Substitutions in an antibody Fv modelled against a DUF2283 protein

Target, a DUF2283 domain-containing protein from Candidatus Collierbacteria (possibly one domain of it): MVYKPLIIQYSNGKELIIKPDTVSGEILYSPENDHELHYARITTGSNGEVSVDTLCGLDVGDFTQGLFFETIEDGINRLLSRCSYCFMD

Starting Fv: VH: EVQLQQSGPVLVKPGASVKISCKASGYTFTKYYLHWVRQSNGKSLEWIGRIKPKKGKTSYKHNFKDKASLTVDKSSSTAYMELHSLTSEDSAVYYCARGINDYWGQGTTLTVSS VL: QAVVTQESALTTSPGETVTLTCRSSTGAETRFQFINWVQEKPDHLFTGLIAGTSKRFPGVPARFSGSLIGDKAALTITGAQTEDEAIYFCALLPIRPRVFGGGTKLTVL

Folding the sequences together gives this model.
């Protein structure tokens, strides 16, 4: 069975398309009710499984309830603070 | 203080199953995923799998897919790993750890002996 | 499949600076990999040191620092102490499974 690509919509309306059985580059994500901006990666399995893994190791729950951001500025404009583990200075 | 307290050492015969617990305290249990790792003969670490406590979603290393079963009990903030069809090759120290590897359990020694 | 390589053993003396390294066989860990450093002391005592290449966990002494040097992650101990004698693992956050290096046994004489 061939699984469809995962389509991620950023907060600005733009789309990111992720093939099955792959790992995305770094993306910006805030889980529902987390109030912080995180670096994450999306892993898609060959079997249609999807996981969102933050650098800081969150259980993000249902990742579709969170927000993806194209830029850090987009997250700051939503009044998110930067996770101290995800952002290096 | 974050703590991961594991169940005590286990000695069993080949073919048995065992269930190892990992009780978390000092943080919101559902905030971070947990993963399980084993260390055989003081050698390198082998990743077994992980569990996301909110919904119990699991992911396993391929060679552990039929060996290990991960569960959680959110009401007791406890994660469990059941190991099946044990052989002497499964003798090791087993650890739970938070996904970022900041806090580890103290380890559970499993000895499989005829 | 990624293989993570670490020095098998290093020897240092109290007060000296020592650097441990961690490299993926794919060479991808510098831009698209999450790196964690973990210390194992006697009696299987595992403690996290550094997340995301350079962030020290709370309570980790300032003598421990993380960095990237080219395509390698590095753990530097500035002013090593006898209590720093331990095995140090790096971990790569992969697709599946998580990948650990073989560990570096640090001896402080």
């Amino acid at each position: 069975m061939v699984y469809k690509p995962l389509i991620i919509q950023y907060s600005n309306g733009k789309e990111l398309i992720i093939k099955p059985d792959t790992v995305s580059g770094e993306i910006l994500y805030s889980p529902e009710n987390d109030h912080e901006l995180h670096y994450a990666r999306i892993t898609t399995g060959s079997n249609g499984e999807v996981s969102v893994d933050t650098l800081c190791g969150l259980d993000v729950g249902d990742f579709t309830q969170g927000l993806f951001f194209e830029t850090i500025e987009d997250g700051i404009n939503r009044l998110l603070s930067r996770c101290s583990y995800c952002f290096m200075d | 203080e974050v703590q991961l307290q594991q169940s005590g050492p286990v000695l069993v015969k080949p073919g048995a199953s065992v269930k190892i617990s990992c009780k978390a305290s000092g943080y919101t249990f559902t905030k971070y995923y947990l993963h399980w790792v084993r260390q055989s003969n003081g050698k390198s670490l082998e990743w077994i799998g992980r569990i996301k406590p909110k919904k119990g979603k699991t992911s396993y290393k391929h060679n552990f897919k039929d060996k290990a079963s991960l569960t959680v009990d959110k009401s007791s903030s406890t994660a469990y790993m059941e190991l099946h069809s044990l052989t002497s090759e499964d003798s090791a120290v087993y650890y739970c750890a938070r996904g970022i590897n900041d806090y580890w359990g103290q380890g559970t020694t499993l000895t499989v002996s005829s | 499949q990624a293989v993570v390589t670490q020095e098998s053993a290093l020897t240092t003396s109290p007060g000296e600076t020592v650097t441990l390294t961690c490299r993926s066989s794919t060479g991808a860990e510098t831009r698209f990999q999450f790196i964690n450093w973990v210390q194992e002391k006697p009696d299987h005592l595992f403690t996290g040191l550094i997340a995301g290449t350079s962030k020290r966990f709370p309570g980790v002494p300032a003598r421990f620092s993380g960095s990237l040097i080219g395509d390698k992650a590095a753990l530097t101990i500035t002013g090593a102490q006898t209590e720093d004698e331990a095995i140090y693992f790096c971990a790569l956050l992969p697709i599946r499974p998580r990948v650990f290096g073989g560990g570096t046994k640090l001896t402080v004489l």

The site centres on the target loop from Leu55 to Asp62, with neighbouring strands bearing Arg41 and Asp53 and a helix bearing Tyr85. Initially, heavy-chain CDR-H1 and CDR-H2 meet the loop, while CDR-H3 and light-chain CDR-L2 meet the helix. Numbering is sequential along each chain. All structures and binding outcomes here are in silico predictions, not measurements. Each candidate is made from and compared with the current lead, at first the starting Fv.

Heavy-chain Ile100 to Val, in CDR-H3, leaves predicted binding about the same. The shorter side chain still rests against target Cys56 but no longer reaches target Tyr85, a contact that appears dispensable here. Isoleucine stays.

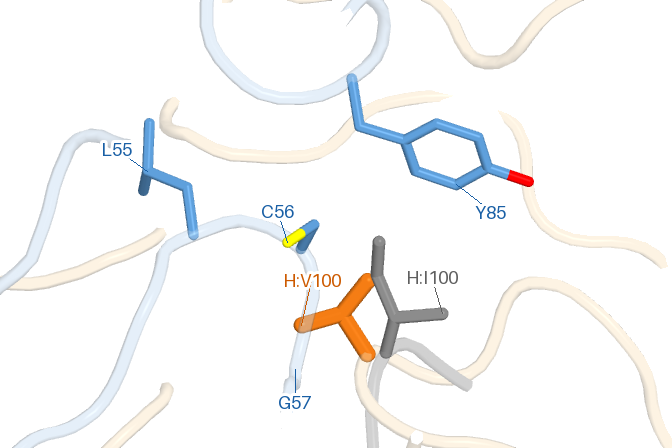
Heavy-chain Ile100 to Val near target Cys56 and Tyr85, with the old side chain gray, the new one orange and target residues blue. The close-ups each come from a single predicted structure, whose polar contacts are dashed; only those that persist from model to model count as bonds in the text.

With light-chain Ile95 to Leu, in CDR-L3, the modelled interface is essentially unchanged. Isoleucine has no lasting contact, and leucine only grazes target Thr43. A salt bridge appears between light-chain Arg96 and target Asp21 without evident benefit, and the current lead stands.

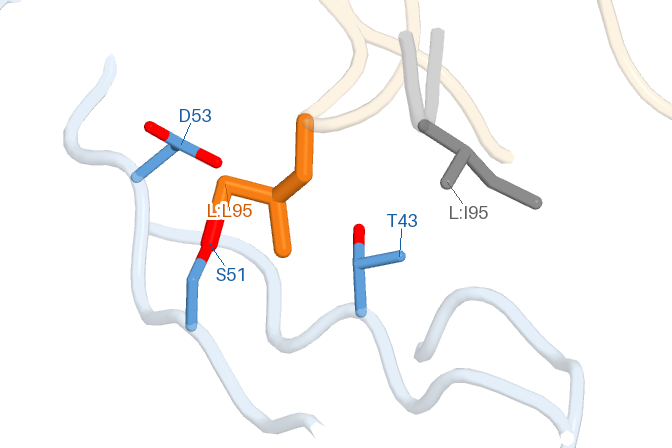
Light-chain Ile95 to Leu near target Thr43, Ser51 and Asp53, with the earlier binder overlaid on the new pose.

Combining heavy-chain Lys31 to Arg, in CDR-H1, with light-chain Ser54 to Val, in CDR-L2, gives a better predicted binder. Arginine keeps lysine's packing on target Leu58 and backbone hydrogen bond with target Asp59, and adds salt bridges to target Asp34 and Glu36. Valine gives up serine's faint contact with target Met88. Arginine's long reach toward the acidic pair is a plausible cause, but the substitutions are not tested separately. Both enter the current lead.

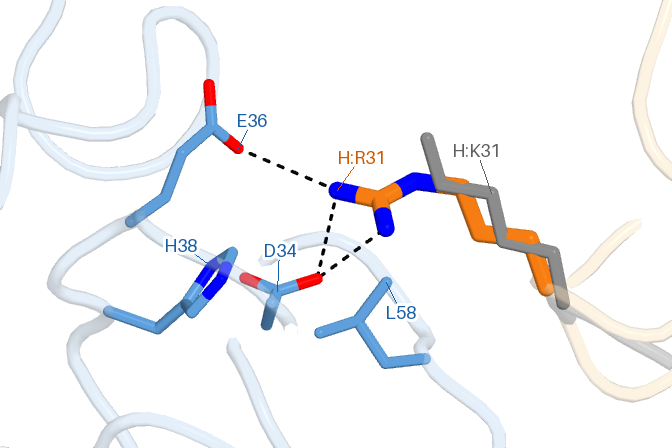
Heavy-chain Lys31 to Arg with target Asp34, Glu36, His38 and Leu58.

Heavy-chain Asp102 to Gly, in CDR-H3, is expected to reduce affinity and is set aside. The aspartate only brushes target Tyr85, yet its removal has distant effects. Heavy-chain Arg50 loses target Ser51 and Asp53, and light-chain Phe57 loses target Tyr85, although light-chain Lys55 gains target Tyr39 and Leu55. Flexible glycine may unsettle a loop that supports the interface.

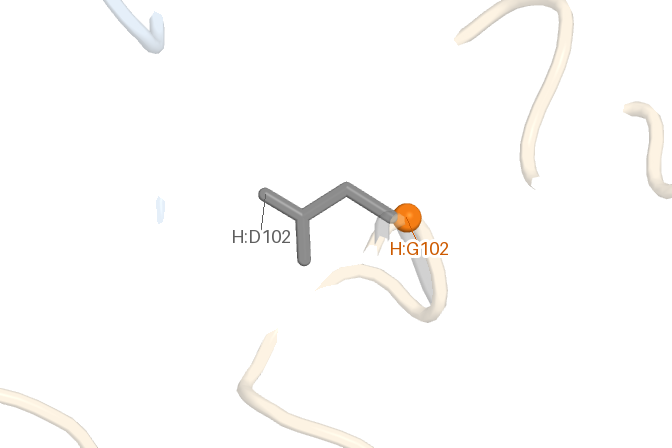
Heavy-chain Asp102 to Gly, with the earlier binder overlaid on the new pose and no target residue near enough to draw.

The candidate with heavy-chain Tyr32 to Ser, in CDR-H1, is predicted to bind worse. The tyrosine lies against target Cys56, Gly57 and Leu58, whereas serine only skims the loop, probably because it is too small to cover it. Tyrosine is retained.

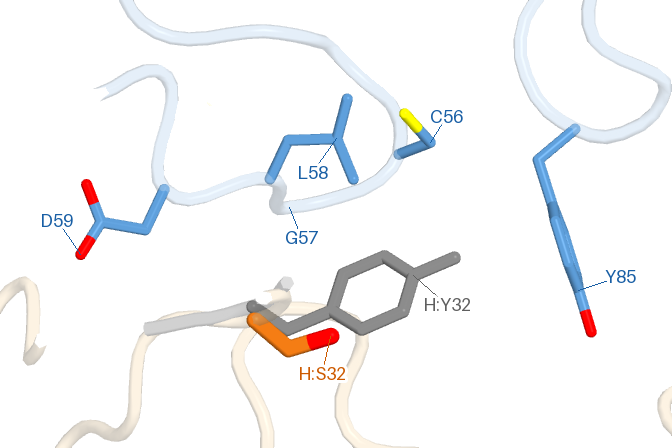
Heavy-chain Tyr32 to Ser beside target Cys56, Gly57, Leu58 and Asp59.

When heavy-chain Pro53 to Leu, in CDR-H2, accompanies light-chain Arg98 to Lys, in CDR-L3, the modelled interface deteriorates. Proline's packing on target Asp59 gives way to a hydrogen bond from the leucine backbone, and lysine loses arginine's marginal contact with target Asp53. Neither is kept.

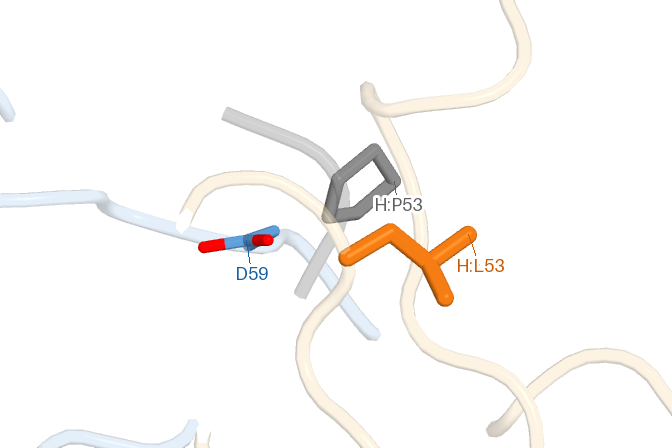
Heavy-chain Pro53 to Leu beside target Asp59.

Heavy-chain Pro53 to Leu alone also yields a poorer predicted binder, so it could account for the previous result. Leucine again offers target Asp59 a backbone hydrogen bond, which proline cannot donate. The ring's packing and rigidity seem to be worth more, and proline stays.

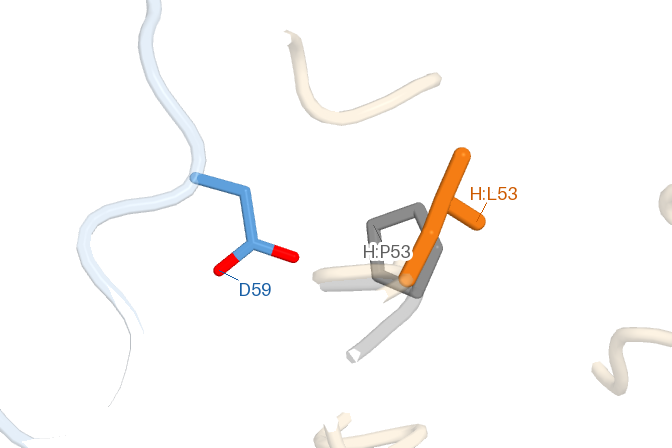
Heavy-chain Pro53 to Leu as a single substitution, with target Asp59.

Light-chain Pro94 to His, in CDR-L3, is predicted to boost binding. Proline sits against target Asp53, while histidine packs on target Leu55 and hydrogen-bonds to its backbone. Light-chain Phe34 loses that leucine, but light-chain Arg31 gains packing on target Glu26 and Tyr39 and a salt bridge to the glutamate. The benefit may come from both the polar ring and this resettling of CDR-L1. This candidate becomes the current lead.

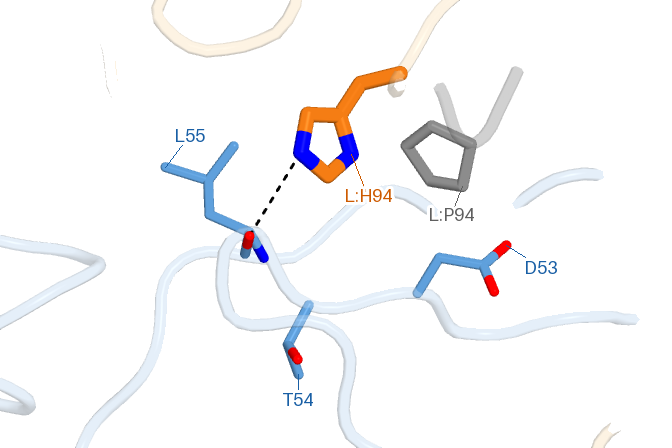
Light-chain Pro94 to His with target Asp53, Thr54 and Leu55.

Light-chain Lys55 to Ile, in CDR-L2, makes a much poorer predicted binder and is dropped. Lysine lies along target Ser84, Tyr85 and Met88, and isoleucine keeps only the latter pair, while light-chain Phe32 gains target Tyr39. These modest changes hardly explain so large an effect, although lysine's length or charge may matter.

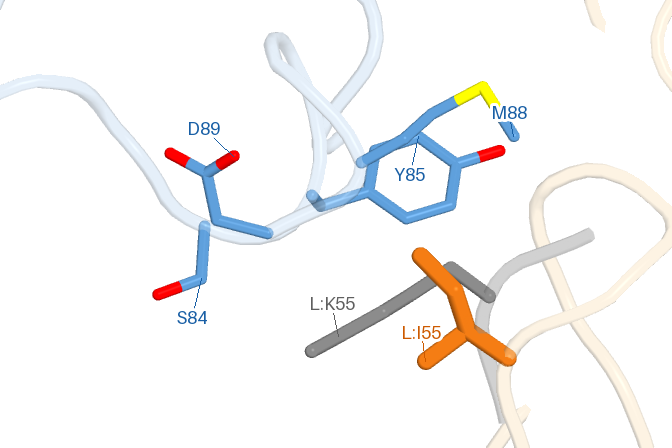
Light-chain Lys55 to Ile near target Ser84, Tyr85, Met88 and Asp89.

Heavy-chain Lys52 to Tyr, in CDR-H2, is expected to reduce affinity sharply. Lysine hydrogen-bonds to target Ser51, forms a salt bridge with Asp53 and packs on Asp59. With tyrosine, the complex cannot be modelled reliably, suggesting that a neutral ring is no replacement for a cation between these aspartates. Lysine remains.

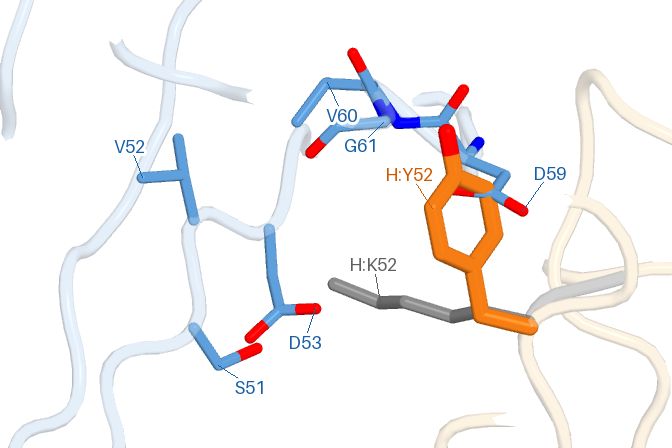
Heavy-chain Lys52 to Tyr, overlaid on the earlier design's pose, with target Ser51, Asp53 and Asp59.

With light-chain Phe57 to Met, in CDR-L2, the modelled interface deteriorates greatly. Phenylalanine packs against target Tyr85, but methionine finds no stable partner. A flat aromatic ring probably suits that tyrosine better than a flexible chain, and phenylalanine is kept.

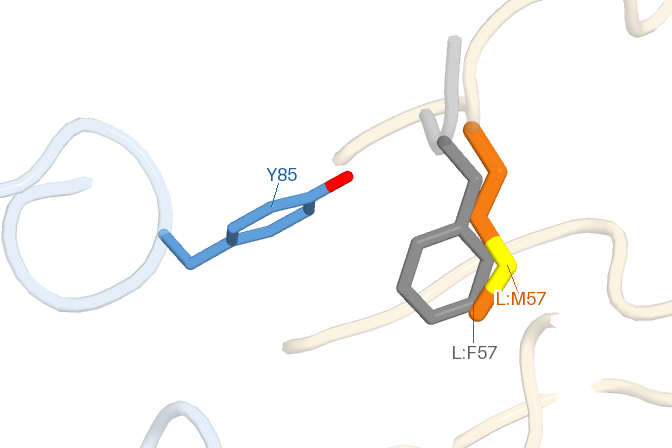
Light-chain Phe57 to Met beside target Tyr85.

The candidate carrying heavy-chain Arg31 to His is predicted to bind far worse and is discarded. In the current lead, arginine pairs with target Asp34 and holds Leu58 and Asp59. Histidine, shorter and mostly uncharged, may be unable to serve this acidic patch, although its placement is too uncertain to assign contacts.

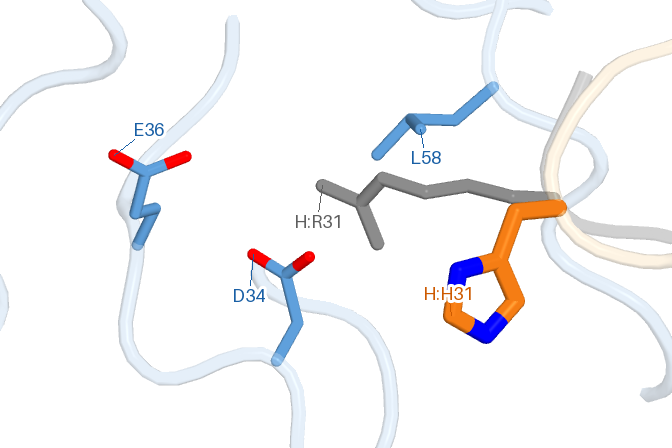
Heavy-chain Arg31 to His near target Asp34, Glu36 and Leu58.

Together, heavy-chain Arg31 to Lys and Tyr32 to Leu are predicted to diminish binding. Lysine keeps the loop contacts but loses the salt bridge to target Asp34, while leucine still covers target Leu58 and adds Gly57. Light-chain Arg31 also loses packing on target Glu26, and light-chain Lys55 on target Ser84. Either substitution could be responsible, and neither is adopted.

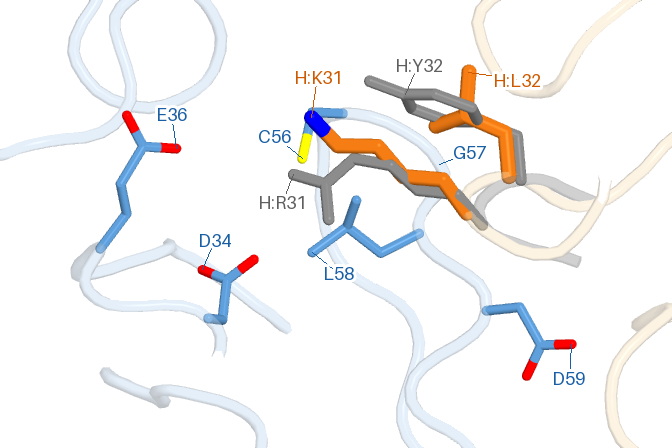
Heavy-chain Arg31 to Lys and Tyr32 to Leu, with target Asp34, Glu36, Gly57 and Leu58.

Light-chain Arg31 to Leu, in CDR-L1, gives a far poorer predicted binder. Arginine makes a salt bridge with target Glu26, hydrogen-bonds to Glu26 and Tyr39, and packs on both and on Leu55. Leucine keeps none of this. Light-chain Phe32 also leaves target Glu26, Ala40 and Arg41, although light-chain Phe34 regains target Leu55. The arginine appears to anchor its loop and is retained.

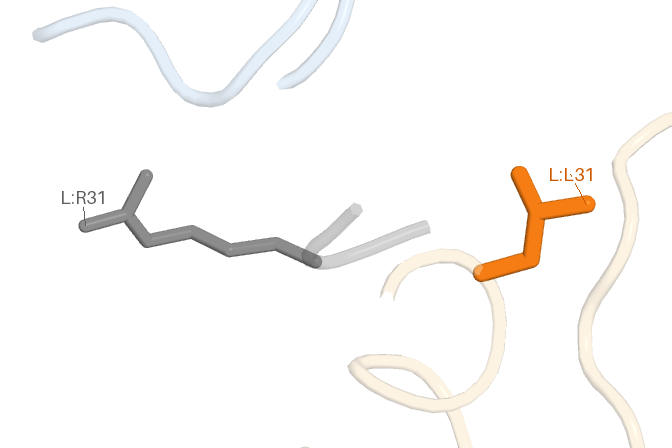
Light-chain Arg31 to Leu, with the earlier binder overlaid on the new pose and no target residue in drawing range.

Light-chain Arg31 to Thr is expected to reduce affinity. Threonine likewise makes no lasting contact, and light-chain Phe32 loses the same partners. The pose shifts, with light-chain Phe34 meeting target Arg41 and Leu55, which may explain the milder penalty. Neither replacement has arginine's reach or charge, and the current lead stands.

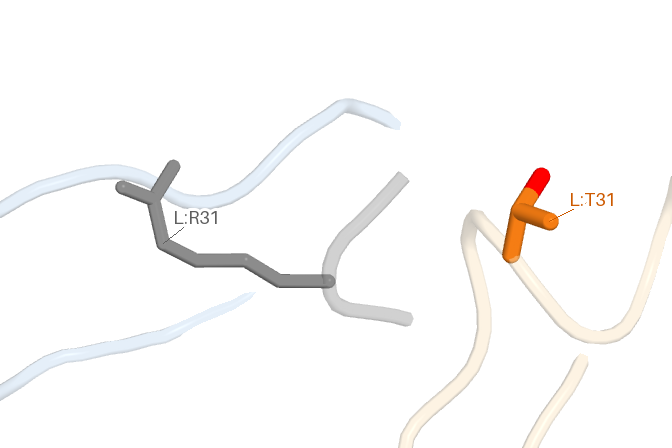
Light-chain Arg31 to Thr, with the earlier binder overlaid on the new pose and no target residue close enough to show.

Heavy-chain Lys52 to Asn is predicted to diminish binding severely and is not kept. As with tyrosine, no reliable pose emerges. Since a large and a small neutral residue fare alike, lysine's charge and reach to target Asp53 probably matter more than bulk.

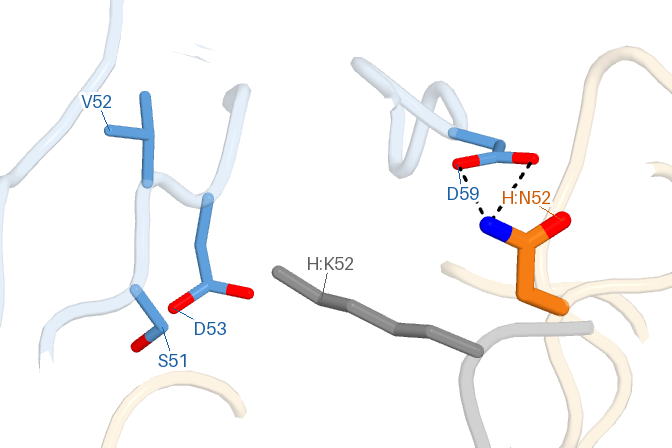
Heavy-chain Lys52 to Asn near target Ser51, Asp53 and Asp59.

With heavy-chain Tyr33 to Lys, in CDR-H1, the modelled interface improves. Lysine preserves tyrosine's packing and backbone hydrogen bond with target Gly57, adds packing on Leu58, and forms a salt bridge with target Asp53 as heavy-chain Arg50 loses its own. A long aliphatic stem with a charged tip seems to suit both the loop and the aspartate, and the substitution is adopted.

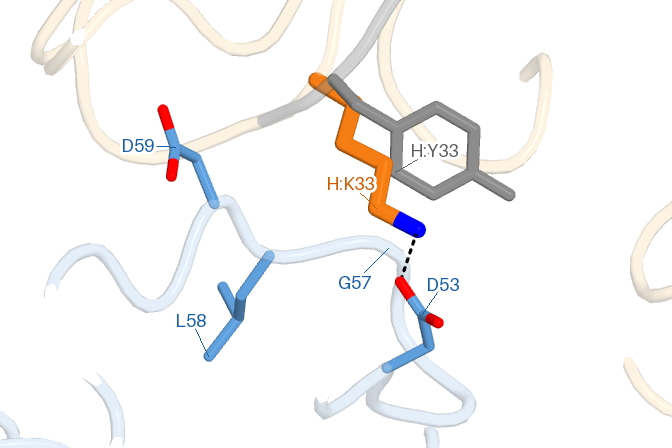
Heavy-chain Tyr33 to Lys with target Asp53, Gly57, Leu58 and Asp59.

This candidate is the best overall, with a confidently modelled interface, and is predicted to bind far better than the starting Fv. It carries heavy-chain Lys31 to Arg and Tyr33 to Lys, and light-chain Ser54 to Val and Pro94 to His.

Final Fv: VH: EVQLQQSGPVLVKPGASVKISCKASGYTFTRYKLHWVRQSNGKSLEWIGRIKPKKGKTSYKHNFKDKASLTVDKSSSTAYMELHSLTSEDSAVYYCARGINDYWGQGTTLTVSS VL: QAVVTQESALTTSPGETVTLTCRSSTGAETRFQFINWVQEKPDHLFTGLIAGTVKRFPGVPARFSGSLIGDKAALTITGAQTEDEAIYFCALLHIRPRVFGGGTKLTVL

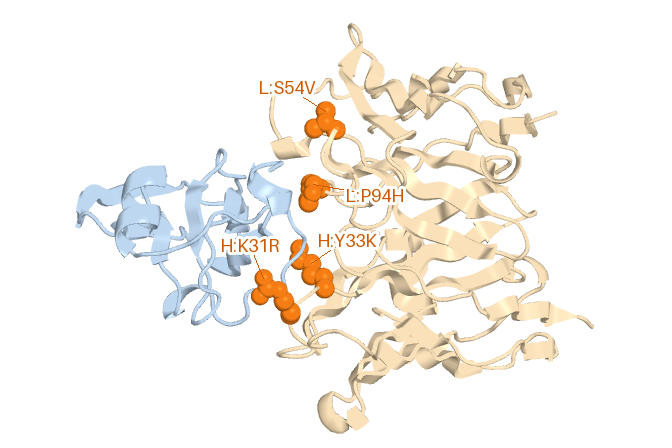
The whole final complex, with the target pale blue, the binder pale orange and side chains that differ from the start as orange spheres.

For this target, the predictions favor long cationic side chains facing its acidic residues: heavy-chain Arg31 at Asp34 and Glu36, heavy-chain Lys33 and Lys52 at Asp53, and light-chain Arg31 at Glu26. Along the target loop, they favor the rings of heavy-chain Tyr32 at Leu58, heavy-chain Pro53 at Asp59 and light-chain His94 at Leu55, where histidine also bonds to the backbone. Around target Tyr85, they favor aromatic light-chain Phe57 and long light-chain Lys55. Conservative changes at heavy-chain 100 and light-chain 95 appear neutral. The predictions argue against neutral replacements for the interface lysines and arginines tested, against giving up the packing rings at heavy-chain 32 and 53 or light-chain 57, and against glycine at heavy-chain 102.